User: The target is the bacterial tRNA 2-thiouridine synthesizing protein A. Its sequence: MKHFLDITRETCPMTFVKVKLKLAQINKGEQLEVLLNEGEPLENVPRSCEEQGFKVLSNEPTDEEGKHMLVIEK

The starting antibody Fv: VH: EVQLQQSGPELVKPGASVKISCKASGYISKYAMMNWVKQSPEKSLEWIGEMLLEDEYVTYNQNFKAKATLTVDQSSSTAYMQLKSLTSEDSAVYYCARMVLRRVGGYYYAMDVWGTGTTVTVSS VL: DIQMTQSPASLSASVGATVTITCRTSENINNKLAWYQQRQGKSPQLLVYAASRLEDGVPSRFSGSGSGTQYSLKINSLQSEDVARYYCQHSYNFPDTFGGGTQLEIK

The two are predicted to dock like this:
Amino acid sequence: MKHFLDITRETCPMTFVKVKLKLAQINKGEQLEVLLNEGEPLENVPRSCEEQGFKVLSNEPTDEEGKHMLVIEK
Amino acid sequence: EVQLQQSGPELVKPGASVKISCKASGYISKYAMMNWVKQSPEKSLEWIGEMLLEDEYVTYNQNFKAKATLTVDQSSSTAYMQLKSLTSEDSAVYYCARMVLRRVGGYYYAMDVWGTGTTVTVSS
Amino acid sequence: DIQMTQSPASLSASVGATVTITCRTSENINNKLAWYQQRQGKSPQLLVYAASRLEDGVPSRFSGSGSGTQYSLKINSLQSEDVARYYCQHSYNFPDTFGGGTQLEIK
Repeated sequence: MKHFLDITRETCPMTFVKVKLKLAQINKGEQLEVLLNEGEPLENVPRSCEEQGFKVLSNEPTDEEGKHMLVIEK
Repeated sequence: EVQLQQSGPELVKPGASVKISCKASGYISKYAMMNWVKQSPEKSLEWIGEMLLEDEYVTYNQNFKAKATLTVDQSSSTAYMQLKSLTSEDSAVYYCARMVLRRVGGYYYAMDVWGTGTTVTVSS
Repeated sequence: DIQMTQSPASLSASVGATVTITCRTSENINNKLAWYQQRQGKSPQLLVYAASRLEDGVPSRFSGSGSGTQYSLKINSLQSEDVARYYCQHSYNFPDTFGGGTQLEIK
């Protein structure tokens, strides 16, 4: 099952906080797609997810300049 | 076709609380967001907050964080906003609005369905 | 917070005229802008999203344009039912903010 979260309207520290809260609400083995901005979110969110034991399955540019889609498995 | 029916007008005393309902008459995807907006008597609009309907996570405008509480009853498809410690400055029309993400060469939001509005009058 | 400066605050024009309402933002919002129409005593209705995309069912005499920090709503061939208050709104980051509104009247 795939879930979606847009954090492009958030700023630090709420970017990762929101991702972590969403991951806590989904079931193990489910995937979360995270739309995020280049810069601090792109550097820190994937790293913070891996530090907390979540798998980063992919991290790809989107069709909107400056935005990436991150896929995380719980 | 989605319609958002809000509860009727409220006349209340200072210091009281009010809870406004916003009932969807059609299907609202749990991936949508429910927003609340205040319209002052001077016709200015202020965004109060947004609830992600899937997980009920709320992002508040800091100006309303001590004033408003957003909740939802998924079984009845009804969103609620509670306003507490009312003063005359809270007299306004309050709207719920469905916000959806549109993919049109990028990621764009729009409030495409608005509720019927709820007038709150706080007596002096 | 992003400030939205909408102008003019009010305007009056004849049926058939072309009018333009502008919305200037305190920073680049990358076309994350919508326009709403509110007729007297009614709820707002979406006209334009993504700065320039017309909502389904909105007459083609309405159009949105702009980029960066300056955006416009244009109404061609003004009709009497266009008497309303118009608002811009950004959704670039939290908190969302609205322009102060523009009251449109018919002469």

Where is the site?

Reply: It spans target strand residues H3, F4, D6, L35, K67 and M69, helix residues K18, K22 and Q25, and loops 8–11 and 62–64. Numbering is sequential along each chain. All structures and outcomes here are computed, not measured.

User: What does M to Q at VH position 33 do?

Reply: Computed binding goes up, making this mutant the current lead. In CDR-H1, methionine only grazes target R9, whereas glutamine's amide hydrogen-bonds to it, a likely source of the gain.

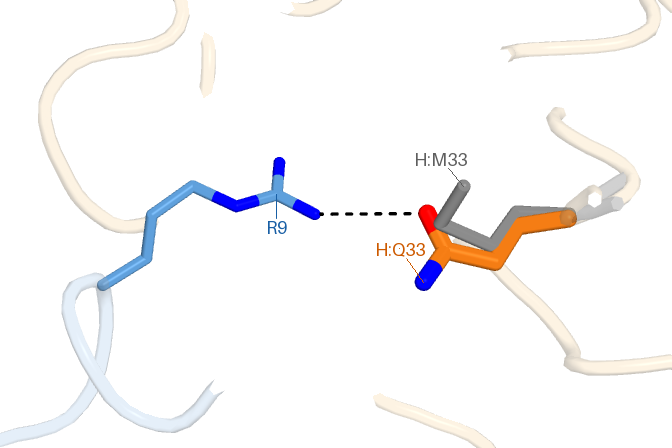
VH M to Q at position 33 beside target R9, with the old side chain gray, the new one orange and target residues blue. Each close-up shows one of several predicted models, with close polar atoms joined by dashes; some don't hold up in repeat predictions, and the text doesn't count them.

User: And Y to W at VH position 109?

Reply: It scores below the current lead. Both CDR-H3 rings hydrogen-bond to target D6 and lie against D6 and R9, and VH K30 gains a bond to target K2's backbone. The contacts don't explain the drop.

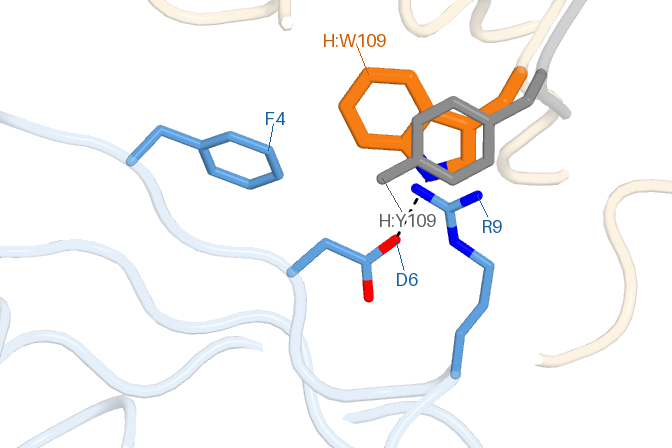
VH Y to W at position 109, with target F4, D6 and R9.

User: N to R at VL position 93?

Reply: The modelled interface improves, and the substitution is kept. Either CDR-L3 side chain rests against target R9, while VH Y109 loses its packing with target D6, so the reason is unclear.

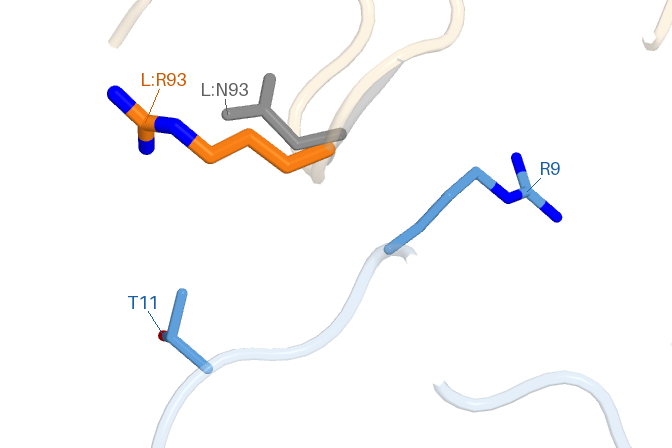
VL N to R at position 93, with target R9 and T11.

User: Y to N at VH position 57?

Reply: Computed binding is about level, so the current lead stays. The CDR-H2 tyrosine leans on target K18; asparagine merely brushes Q25. VL R93 loses its R9 contact, but VH T59 now hydrogen-bonds to K18 and VH Y109 regains D6 packing, perhaps compensating.

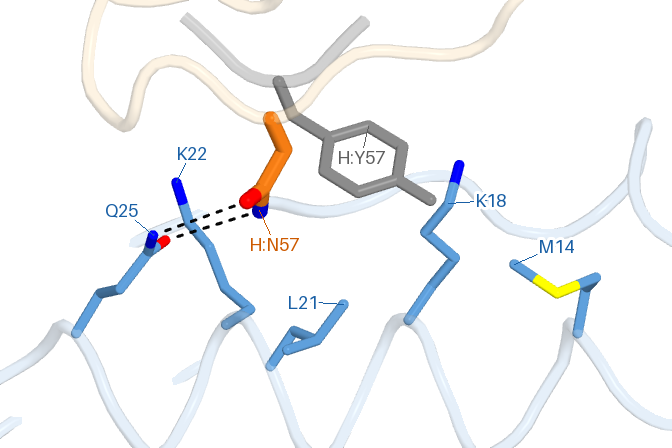
VH Y to N at position 57, with target K18, Q25 and neighbours.

User: What about Y to M at VH position 107, with K to H at VL 32 and D to W at VL 96?

Reply: This mutant scores far below the current lead and cannot be placed reliably. It gives up a ring against target L35 and T62, a salt bridge to E64, and an acid near R9. Any of these could matter.

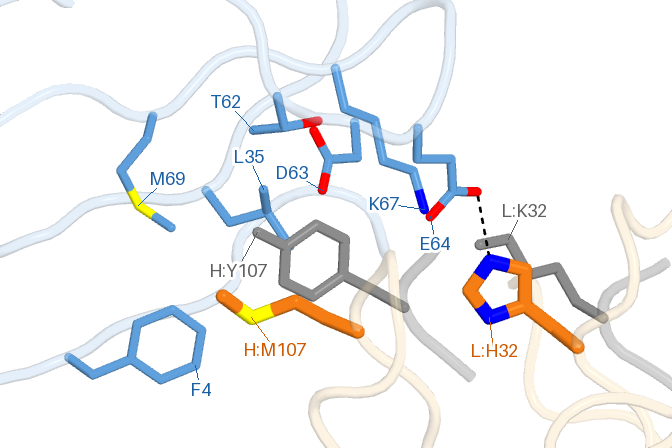
VH Y to M at position 107 and VL K to H at 32, with target L35, T62, E64 and neighbours.

User: E to Y at VH position 54, Y to L at VH 107, and R to W at VL 93?

Reply: The modelled interface deteriorates sharply, and the antibody docks differently. VH 54 trades its salt bridge with target K22 for E10, M14 and K18. VH 107 moves from L35 and T62 to F16, and VL 93 from R9 to K20, L23, A24 and F54. No single substitution can be blamed.

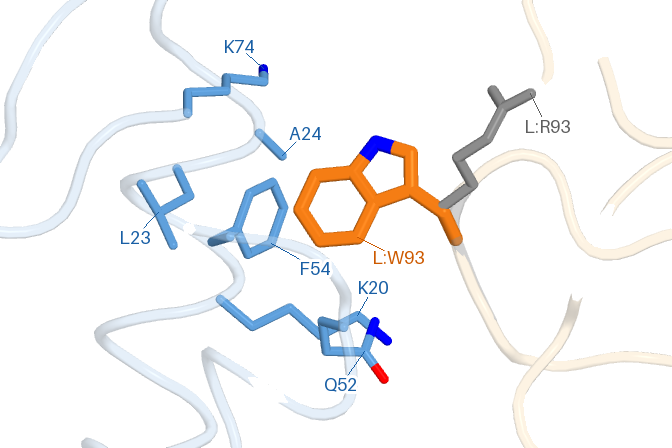
VL R to W at position 93, with the old binder laid onto the new pose near target K20, L23, A24 and F54.

User: R to I at VH position 103, Y to W at VH 109, and R to F at VL 93?

Reply: Computed binding goes down. VH 103 loses its faint contact with target D63, and VH W109 bonds to D6 but leaves R9. VL F93 spreads over T8, R9 and T11. The tryptophan, unfavorable alone earlier, may contribute.

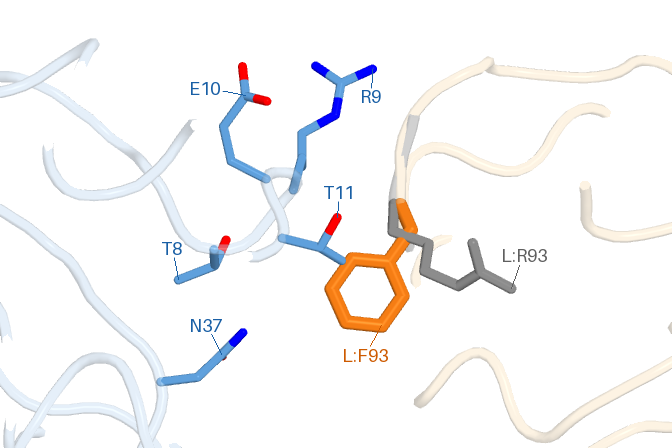
VL R to F at position 93, with target T8, R9, T11 and neighbours.

User: Y to F at VH position 107, R to K at VL 93, and F to W at VL 94?

Reply: Together they score below the current lead. The old contacts survive, VH F107 adds packing with target E64 and M69, and VL W94 adds a hydrogen bond to E10. These contacts don't account for the decline.

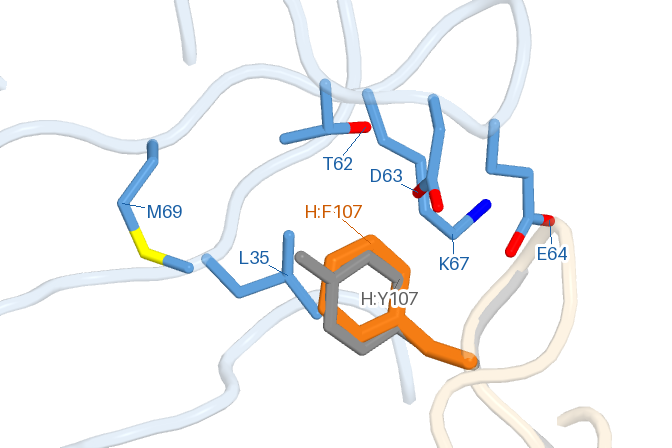
VH Y to F at position 107, with target L35, T62, E64, M69 and neighbours.

User: R to S at VH position 103, Y to L at VL 92, and D to R at VL 96?

Reply: Computed binding falls steeply, with no dependable docking. The original residues only skim target D63, T8 and R9. Reversing the charge at VL 96 may repel R9, though that substitution isn't isolated.

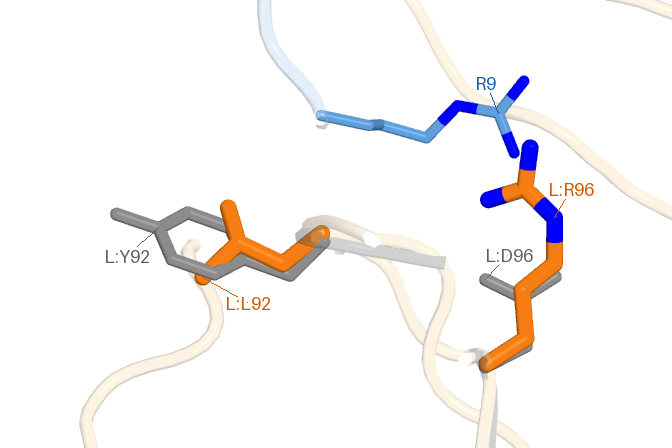
VL Y to L at position 92 and D to R at 96, laid onto the earlier pose beside target R9.

User: F to N at VL position 94?

Reply: The modelled interface deteriorates greatly. Asparagine keeps the backbone bond to target R9 and adds hydrogen bonds to R9 and E10, but the ring's packing against both is gone. Exposed polar bonds, which compete with water, probably cannot replace it.

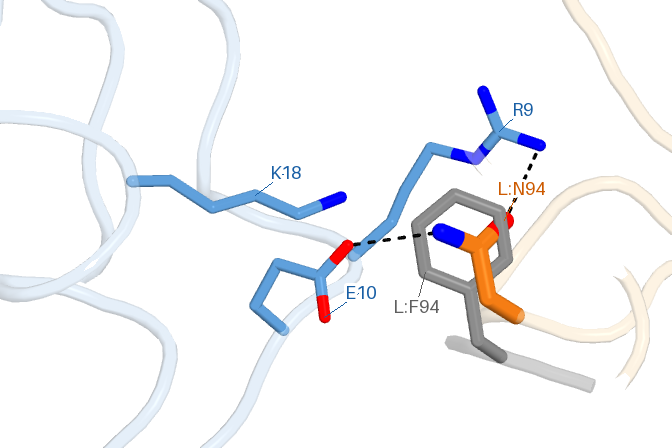
VL F to N at position 94, with target R9, E10 and K18.

User: In VH, Y to W at position 57, R to N at 103, and Y to E at 109?

Reply: The mutant scores far below the current lead, in another orientation. VH W57 extends from target K18 to L5, L21 and K22, VH 103 drifts from D63 toward C12 and N44, and VH E109 abandons D6 and R9 for a K20 salt bridge. An acid beside D6 plausibly disfavors the original arrangement.

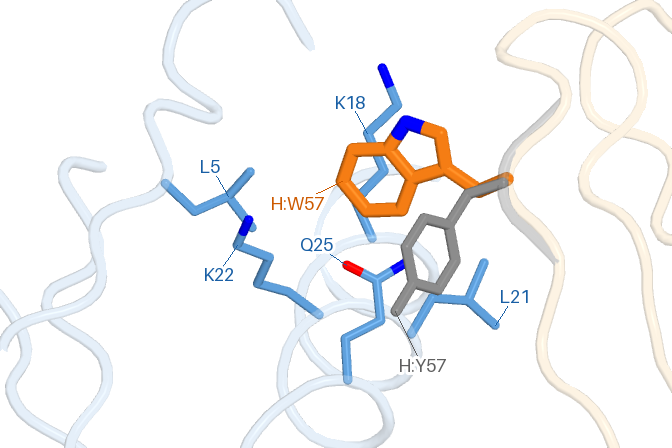
VH Y to W at position 57, with the old binder laid onto the new pose near target L5, K18, L21 and K22.

User: Y to F at VH position 31, Y to W at VH 109, and Y to R at VL 92?

Reply: Computed binding drops. VH 31 newly meets target F4, VH W109 retains D6 and R9, and VL 92 remains peripheral around T8 and R9. The contacts offer no clear cause, though every mutant carrying this tryptophan has scored lower.

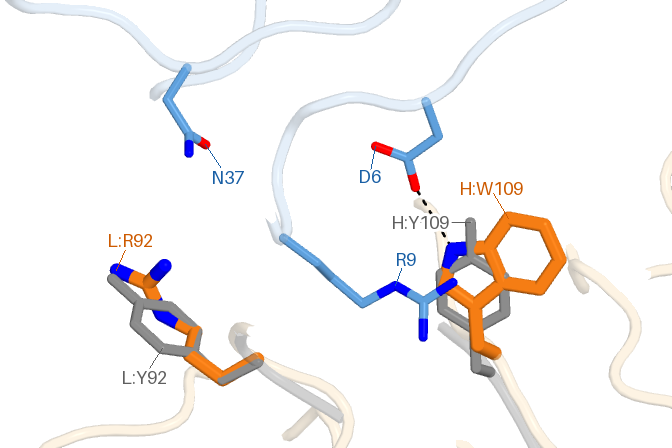
VH Y to W at position 109 and VL Y to R at 92, with target D6, R9 and N37.

User: D to S at VH position 55?

Reply: It scores below the current lead. A salt bridge with target K22 gives way to a backbone hydrogen bond with Q25, apparently a poor exchange for charge pairing.

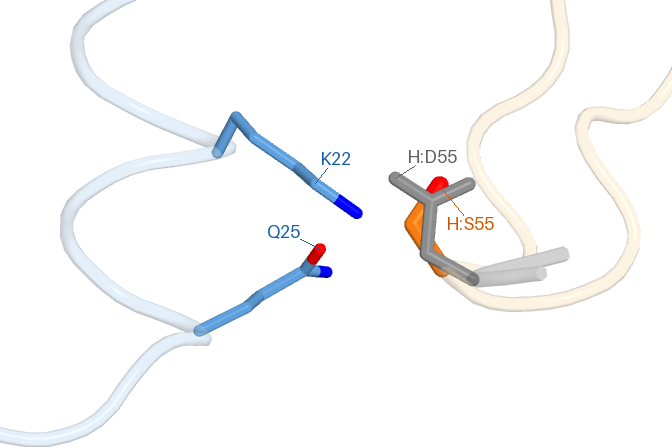
VH D to S at position 55, with target K22 and Q25.

User: E to Y at VH position 54, alone?

Reply: The modelled interface deteriorates. Glutamate pairs with target K22, while tyrosine finds no lasting partner, suggesting that this lysine favors both neighbouring CDR-H2 acids.

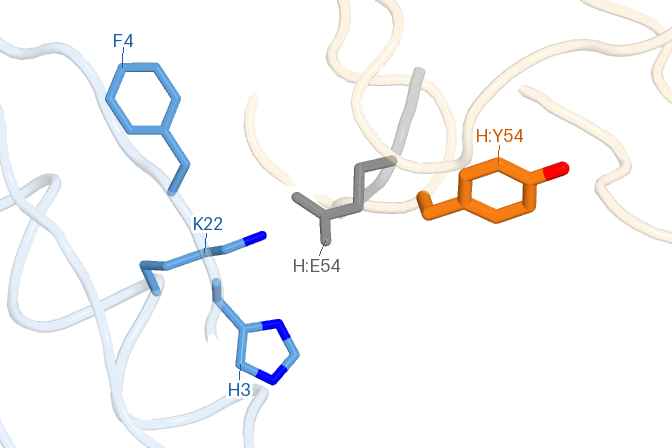
VH E to Y at position 54, with target H3, F4 and K22.

User: F to Y at VL position 94?

Reply: Computed binding is essentially unchanged, and the current lead stands. Tyrosine preserves the backbone bond to target R9 and the ring contact with R9 and E10, so its hydroxyl seems to matter little.

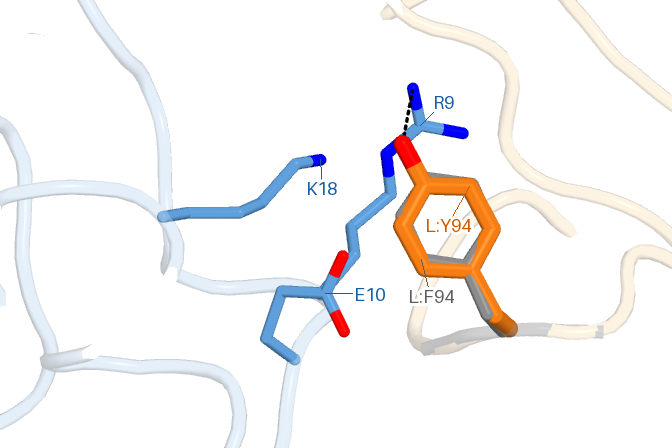
VL F to Y at position 94, with target R9, E10 and K18.

User: L to I at VH position 52, Y to N at VH 57, and S to I at VL 91?

Reply: The modelled interface improves, and this becomes the current lead. VH 52 loses a marginal contact with target L5, VH 57 eases off K18, and VL 91 still just reaches R9. VH T59 gains a hydrogen bond to K18, but that also appears in lower-scoring mutants. The asparagine alone was neutral, so the other substitutions or the combination presumably help.

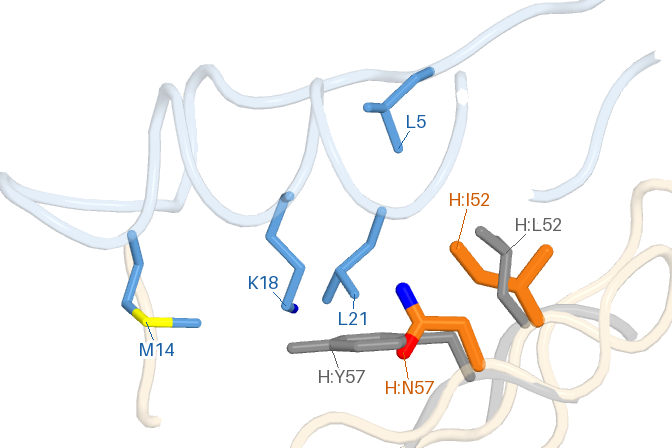
VH Y to N at position 57 and L to I at 52, with target L5, M14, K18 and L21.

User: Which design is best overall?

Reply: That last mutant, which scores far above the start with a confidently predicted interface. It carries VH Q33, I52 and N57, plus VL I91 and R93.

Its sequence: VH: EVQLQQSGPELVKPGASVKISCKASGYISKYAQMNWVKQSPEKSLEWIGEMILEDENVTYNQNFKAKATLTVDQSSSTAYMQLKSLTSEDSAVYYCARMVLRRVGGYYYAMDVWGTGTTVTVSS VL: DIQMTQSPASLSASVGATVTITCRTSENINNKLAWYQQRQGKSPQLLVYAASRLEDGVPSRFSGSGSGTQYSLKINSLQSEDVARYYCQHIYRFPDTFGGGTQLEIK

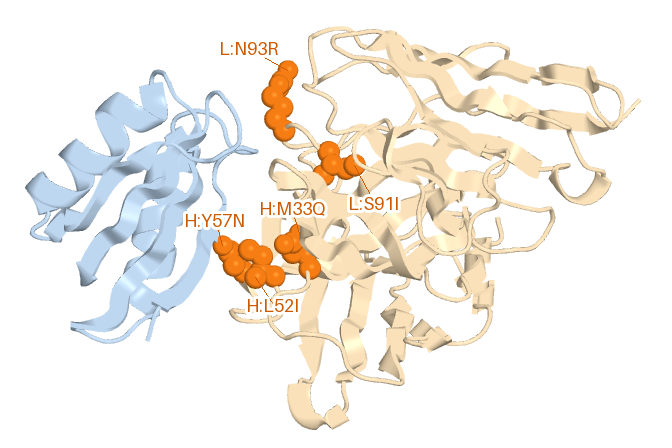
The final complex, with the target pale blue, the binder pale orange and side chains differing from the start as orange spheres.

User: What does this target want from a binder?

Reply: The predictions favor surrounding target R9 with acids at VH 50 and VL 96, arginine at VL 93, and phenylalanine or tyrosine at VL 94. Glutamine at VH 33 is favored too, although its R9 bond is not evident in the final model.

They also favor acids at VH 54 and 55 for target K22, and tyrosine at VH 109 for D6. The final model retains VH Y107 against target L35, T62 and M69, VH L101 against F4, and salt bridges from VH R103 to D63 and VL K32 to E64, though none is tested alone.

They disfavor removing either K22 acid, putting tryptophan at VH 109, or trading the VL 94 ring for a small polar side chain, even one that adds hydrogen bonds.